Researcher: This site on Immunity protein 22, from Enterobacterales, mixes hydrophobic helices, an acidic loop and a strand edge. A minibinder has to cover the oily surfaces while satisfying the polar groups beside them.

The target is: MKEQYAVWCSTSMDYTSILNNFVNTDKGCKFERDFKLENSFIDYDHTIVIWYGKEQGELGEVSREENPILEPNFDFIIQPVSIKLKENKIDKISYLFAIPDFEYDLDIKKNDLFFFVGNIECERENSSWLDEILNGM

The starting binder is: MTEEEAQEIVMEMAKDLKRIYLALLADEGLTKEERGRIFFGYKYWFVHDANEILGGKPHAVGIPKN

Folding the sequences together gives this model.
């Protein structure tokens, strides 16, 4: 199945500040206001989130490491993002956030915590994490 | 702590995250947007905590669309 994701990354190790970007108010959250997304639908249920931060405040490389607990392989998003990060001479990050079925076309490419990496078209085999967890229970 | 013990702890945390999501789905007082924003907070802390327990390995969460 062909899917499109809009992808942002962060190099901040401040977990609380990153989370506070998504605290909802009557005028949306800070992430939405800074990137001019207040009137766009963001499917937060189906966002892909990956934490790359390491102990002692170190950043992590975007790698093809598989994480099987709640989702199948995320290589379909990780590989294209790794390529775009390398093109921009970014070696390591702390956080990856991807919005499904979304295209970001505005000129605002960063705020204080996040930078826009790109719009990614990819192919992913459909699976429900609920079905996989229920079958393993 | 062994790697096996760490993986077991993270698997128990994942089961808790599943229970939370199912409870949010069952709450008839929540819209899809409200549920999504609440669940995002839980996903965020899970990936952080799982990463720390697994010794800095990245941990991903996403719910595929139907």
């Amino acid at each position: 199945m062909k899917e499109q994701y809009a992808v942002w990354c962060s190099t901040s190790m401040d977990y609380t500040s990153i989370l506070n970007n998504f605290v909802n108010t009557d005028k949306g959250c800070k992430f939405e206001r800074d990137f001019k997304l207040e009137n766009s639908f963001i499917d937060y249920d189906h966002t892909i989130v990956i934490w790359y931060g390491k102990e002692q405040g170190e950043l992590g490389e975007v790698s093809r490491e598989e994480n099987p607990i709640l989702e199948p392989n995320f290589d379909f998003i990780i590989q294209p993002v790794s390529i775009k990060l390398k093109e921009n001479k970014i070696d390591k990050i702390s956080y990856l956030f991807a919005i499904p079925d979304f295209e970001y076309d505005l000129d605002i490419k960063k705020n204080d915590l996040f930078f826009f990496v790109g719009n990614i078209e990819c192919e992913r085999e459909n699976s429900s994490w609920l079905d996989e967890i229920l079958n393993g229970m | 702590m062994t790697e096996e013990e760490a993986q077991e702890i993270v698997m128990e945390m994942a089961k808790d995250l599943k229970r939370i999501y199912l409870a949010l789905l069952a709450d008839e007082g929540l819209t899809k947007e409200e549920r999504g924003r609440i669940f995002f907070g839980y996903k965020y802390w899970f990936v952080h905590d799982a990463n720390e327990i697994l010794g800095g390995k990245p941990h991903a969460v996403g719910i595929p669309k139907n």

Modeller: All the structures and effects on binding here come from computational prediction, with no laboratory measurement behind them. Each mutant is compared with the incumbent, the best design so far.

Researcher: Would F40R, in the binder's second helix, count as an affinity-maturing mutation?

Modeller: No, predicted affinity stays flat. F40 rests against target F22, Y44, V49 and F97. In a shifted pose, arginine gives up V49 and F97 but hydrogen-bonds to target N24 and Y44 and forms a salt bridge with E32. Polar gains may offset the lost packing. F40 stays.

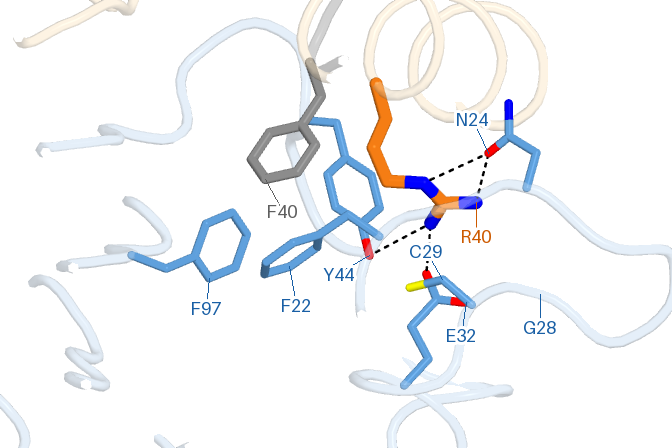
F40R beside target F22, N24, E32, Y44 and F97, with the old side chain gray, the new one orange and target residues blue. These views use one predicted model apiece and draw its polar contacts as dashes; a bond that most other predictions lack is treated as absent in the text.

Researcher: Does R35H, in the same helix, make the association less stable?

Modeller: Yes, the modelled association is less stable. R35 forms a salt bridge with target D45. The mutant cannot be placed reliably, but a shorter, mostly neutral histidine probably cannot replace that charge pair.

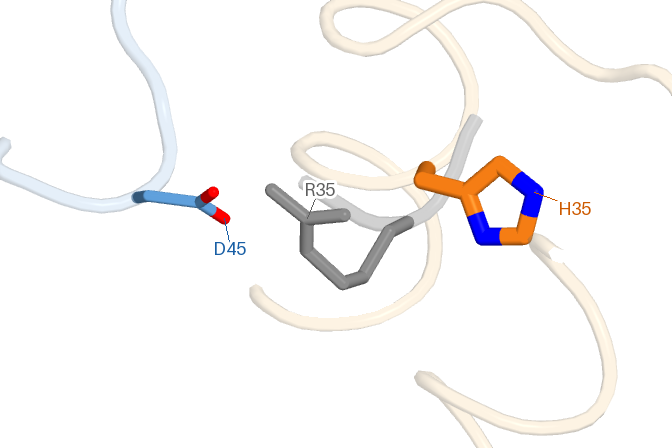
R35H beside target D45.

Researcher: Would K43Y bind any differently from the incumbent?

Modeller: Yes, more weakly, by prediction. From the second helix, K43 hydrogen-bonds to the backbone of target Y44, D45 and T47, and to the T47 side chain. Tyrosine's placement is uncertain, but its ring seems a poor substitute for an ammonium group surrounded by oxygens.

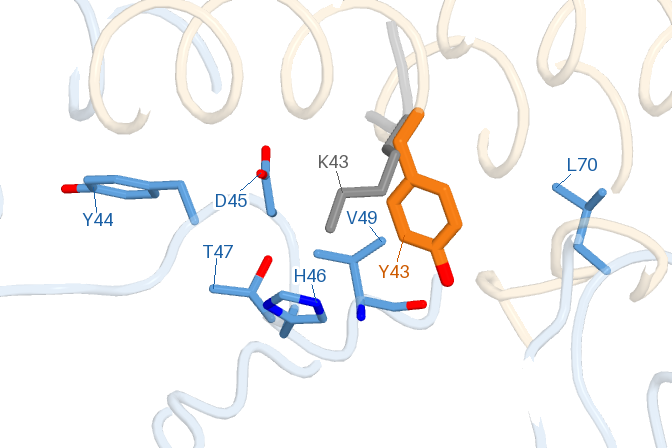
K43Y overlaid on the earlier design's pose, near target Y44, D45 and T47.

Researcher: Is W45N with V61L likely to strengthen binding?

Modeller: No, the pair is expected to weaken it. Binder W45 covers target Y15 and L19, while V61, in the binder's strand, pairs backbones with target V49. No dependable pose emerges. Losing the large ring may hurt, but neither mutation can be singled out from this mutant.

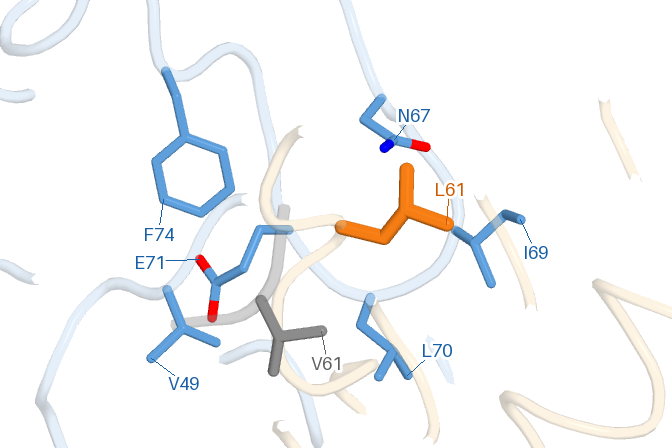
V61L overlaid on the earlier design's pose, near target V49, I69 and F74.

Researcher: Is binding impaired by H59L with G62R?

Modeller: Yes, it is predicted to be impaired. H59, in the binder's strand, leans on target I69, and G62 in the following loop grazes target T47, I48 and F74. Arginine might crowd that spot, though the pose is unresolved and the two effects are entangled.

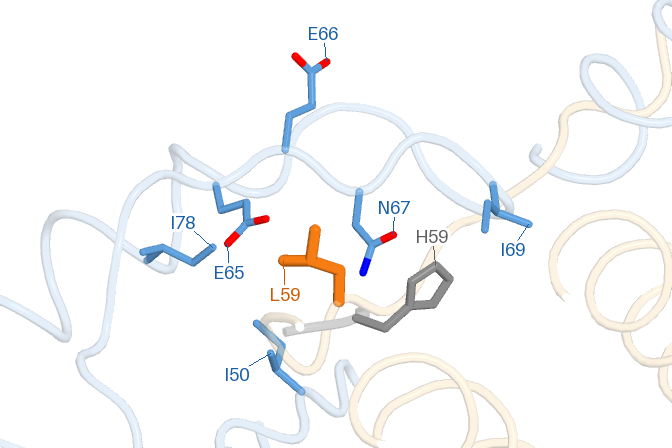
H59L overlaid on the earlier design's pose, near target I50, N67 and I69.

Researcher: Would W45L alone mature affinity?

Modeller: No, it erodes computed affinity. Leucine's position is unclear, but the result suggests that hydrophobicity alone is insufficient here. The broad tryptophan ring may be needed to span target Y15 and L19. The starting design remains the incumbent.

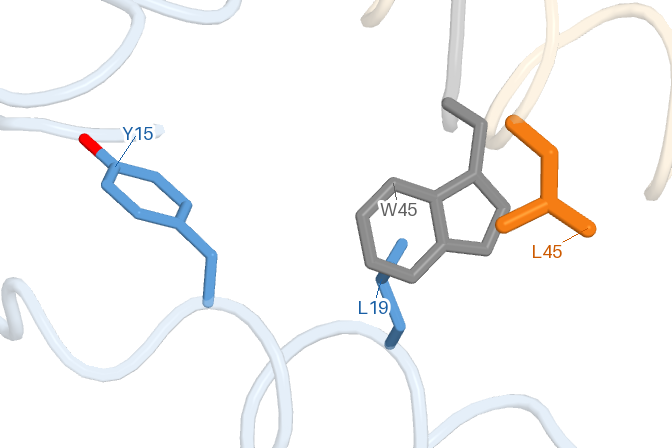
W45L beside target Y15 and L19.

Researcher: Does K18A, in the first helix, destabilize the association?

Modeller: No, the predicted association becomes more stable, and K18A is carried forward. Lysine lies against hydrophobic target W129, I133 and L134. Alanine keeps L134, while binder K15 and R19 reach target M137 and binder Y21 meets target L130. Removing a long, charged side chain plausibly lets the helices settle together.

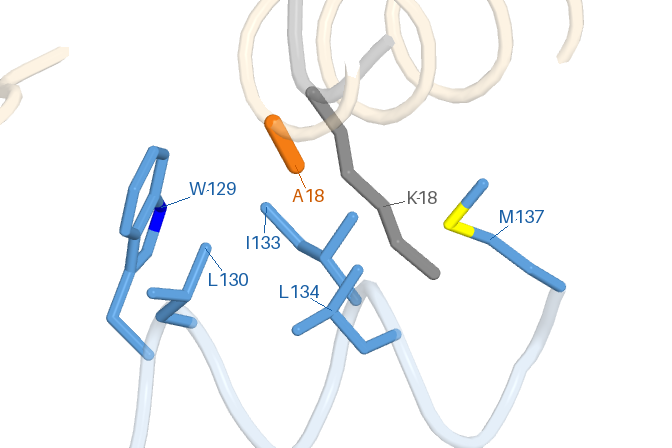
K18A beside target W129, L130, I133, L134 and M137.

Researcher: Would L17F with R37W bind any differently from this incumbent?

Modeller: Yes, far more weakly in the prediction. Binder L17 only brushes target W129, whereas R37 hydrogen-bonds to target N24 and pairs with E32. Tryptophan cannot supply that charge, and phenylalanine adds bulk, but without a trustworthy pose either explanation is tentative.

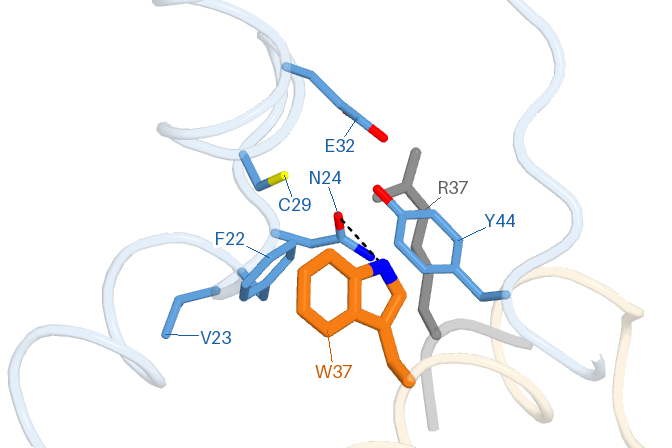
R37W beside target N24, E32 and Y44.

Researcher: Are the binder mutations Y44Q and P64K together likely to strengthen binding?

Modeller: Yes, the predicted gain is large, and both are kept. Glutamine, in the second helix, sheds tyrosine's packing against target Y15, I18 and W51, retains L19 and adds a hydrogen bond to target Y95. In the binder's tail, P64 rests on target S127, which lysine merely skims. The new bond or a freer tail could help, but the contacts do not explain so large a gain.

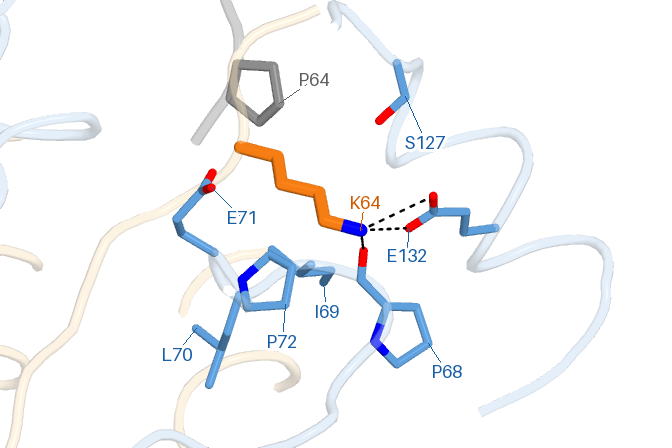
P64K with target E71, S127 and E132.

Researcher: Is binding impaired by H59V?

Modeller: Not at all; modelled binding is greatly enhanced, and H59V joins the incumbent. Both residues pair backbones with target W51. Elsewhere, binder A18 gains target M137, and the G62 backbone bonds to target R124. Valine's branching near the backbone favors strands, which may steady the pairing. Leucine lacks that branching, though it appears here only alongside G62R.

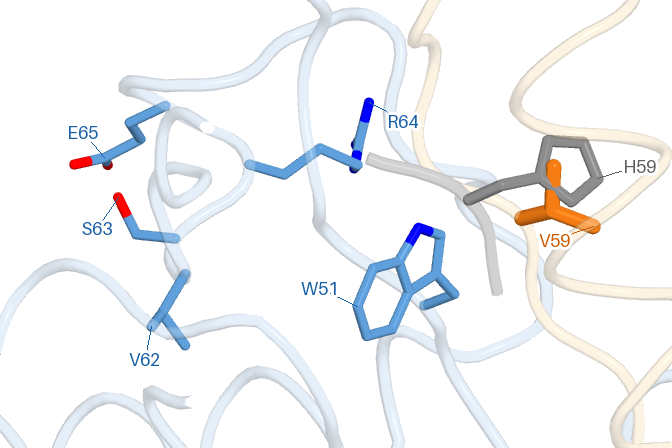
H59V with target W51, V62 and E65.

Researcher: Would K15Y with K65N be affinity-maturing?

Modeller: No, computed affinity stays level, so neither is kept. At binder position 15, either side chain touches target I133. In the tail, asparagine replaces lysine's salt bridges to target D43 and D101 with hydrogen bonds, so the same partners remain engaged.

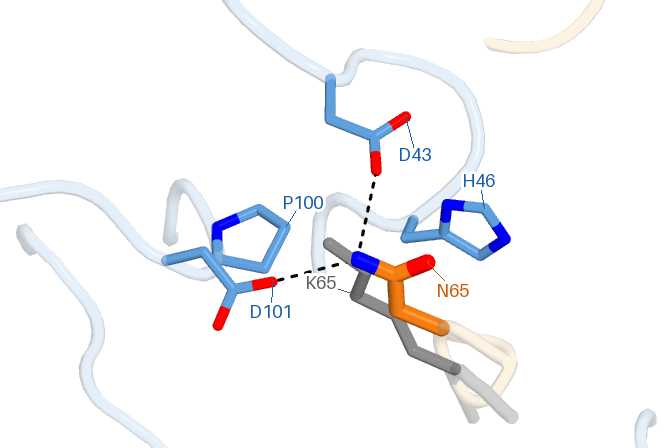
K65N beside target D43, H46, P100 and D101.

Researcher: Does V47I with I63S make the association less stable?

Modeller: Yes, much less stable, as modelled. Isoleucine at binder position 47 keeps valine's contacts with target V49 and W51. Serine in the tail makes hydrogen bonds but abandons I63's packing against target H46, L130 and L134. That lost hydrophobic cover is the likelier cause, although it is not isolated.

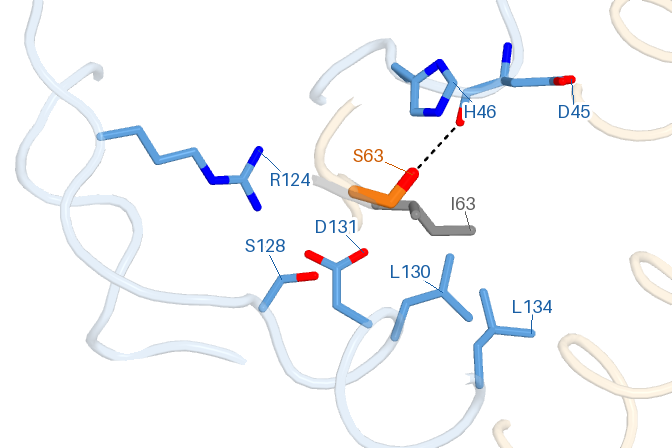
I63S beside target D45, H46, R124, L130 and L134.

Researcher: Would Q7E change how tightly the binder holds on?

Modeller: No, predicted binding is essentially no different. Q7, in the first helix, has no consistent partner, and glutamate reaches target I69. An acid against a hydrophobic side chain probably offers little, and Q7 stays.

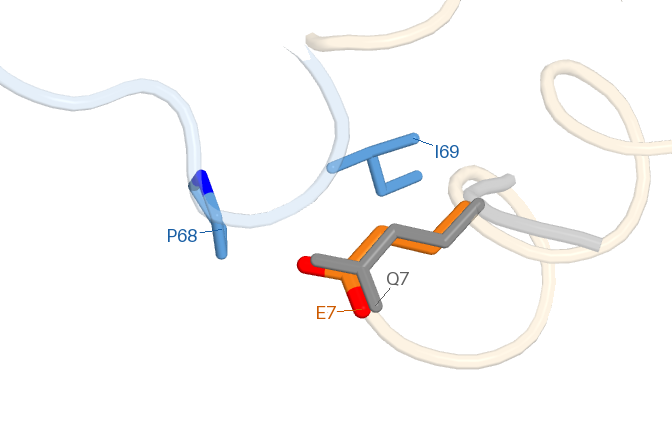
Q7E beside target P68 and I69.

Researcher: Is K65N by itself likely to strengthen binding?

Modeller: No, it is predicted to be neutral. Asparagine keeps target H46 but loses P100 and the salt bridges to D43 and D101. Those charge pairs apparently contribute little, perhaps because water competes for them near the chain's end.

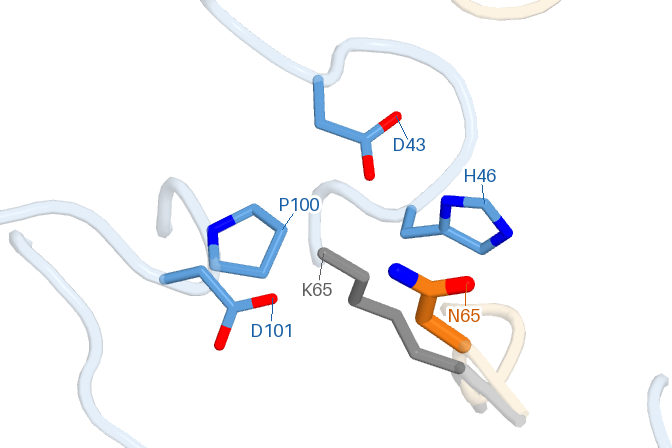
K65N with target D43, H46, P100 and D101.

Researcher: Is binding impaired by A14M with K65P?

Modeller: No, computed binding is enhanced, and both are carried forward. In the first helix, alanine scarcely reaches target L130 and I133, while methionine packs against them and W129. Proline drops lysine's salt bridges but keeps target H46 and P100. Filling the hydrophobic patch is a plausible cause, though proline may contribute too.

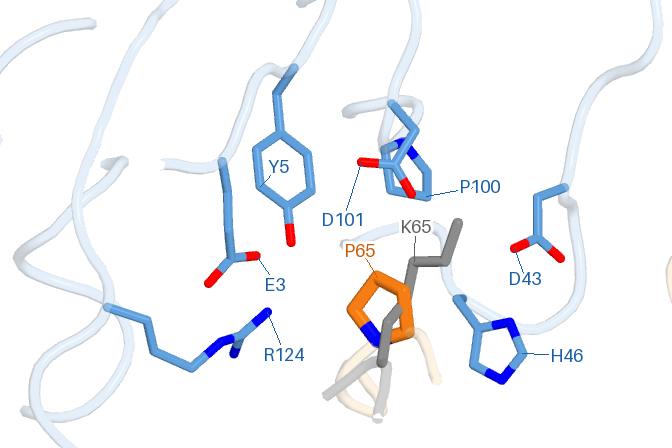
K65P beside target D43, H46, P100 and D101.

Researcher: Would G62D mature affinity?

Modeller: No, it sharply erodes predicted affinity. Glycine's backbone bonds to target S128. Aspartate instead pairs with target R124 and presses against I48 and F74, while binder K57, P58 and P65 lose contacts. Placing a charge against hydrophobic residues, or losing glycine's flexibility, may outweigh the salt bridge.

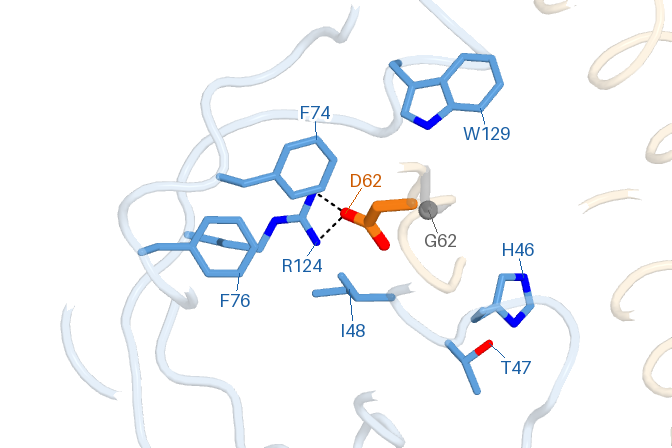
G62D beside target I48, F74 and R124.

Researcher: Does M14S with N51W make the association less stable?

Modeller: Yes, modelled stability falls. Serine gives up most of methionine's hold on target W129, L130 and I133. The binder's new tryptophan, in the second helix, preserves asparagine's contact with target W51 and its bond to the G53 backbone, and adds packing on target G53 and K54. That points toward M14S as the cost, without proving it.

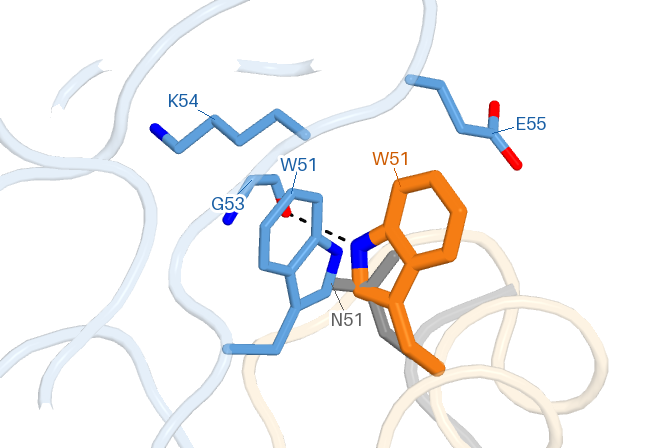
Binder N51W beside target W51, G53 and K54.

Researcher: Would K32M bind any differently from the incumbent?

Modeller: No, essentially the same binding is expected, so K32 stays. From the second helix, both side chains lie on target F41, suggesting that a long, flexible chain serves with or without a charge.

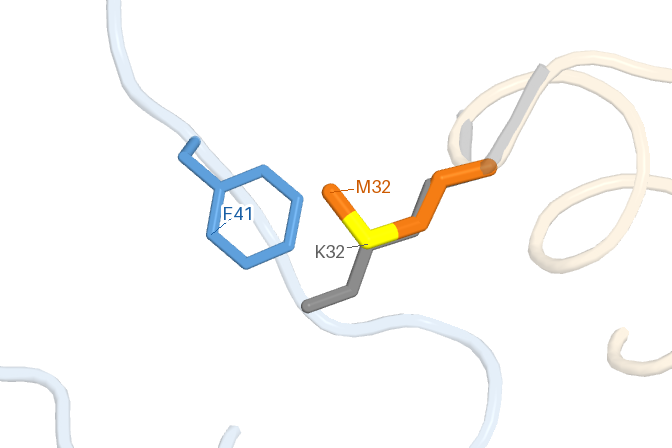
K32M beside target F41.

Researcher: Which design comes out best overall?

Modeller: The one carrying A14M, K18A, Y44Q, H59V, P64K and K65P. It is predicted to bind far better than the start, with a confidently modelled interface.

Its sequence is: MTEEEAQEIVMEMMKDLARIYLALLADEGLTKEERGRIFFGYKQWFVHDANEILGGKPVAVGIKPN

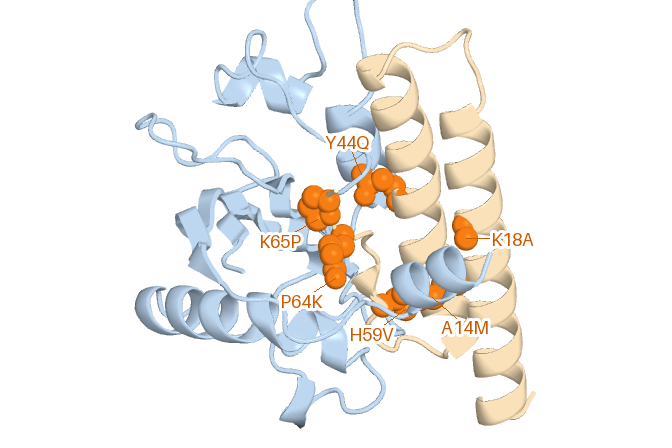
The final complex, with the target pale blue, the binder pale orange and side chains that differ from the start as orange spheres.

Researcher: What does this target want from a binder?

Modeller: The predictions favor a short strand, with binder V59 and V61 pairing with target W51 and V49, followed by glycine at 62. Against the hydrophobic stretch from target W129 to M137, they favor a small residue at binder position 18 and, judging from paired mutations, methionine at 14 and isoleucine at 63.

In the binder's second helix, they favor R35 and K43 facing the loop around target D45, probably R37 facing target E32, and the broad W45 ring on target L19. Binder Q44 and K64 are favored as a pair, while positive charge at 32 and 65 seems dispensable and position 40 accepts phenylalanine or arginine.

They argue against histidine at 35, tyrosine at 43, a smaller side chain at 45 and a charged one at 62, and probably against serine where the binder covers hydrophobic surface.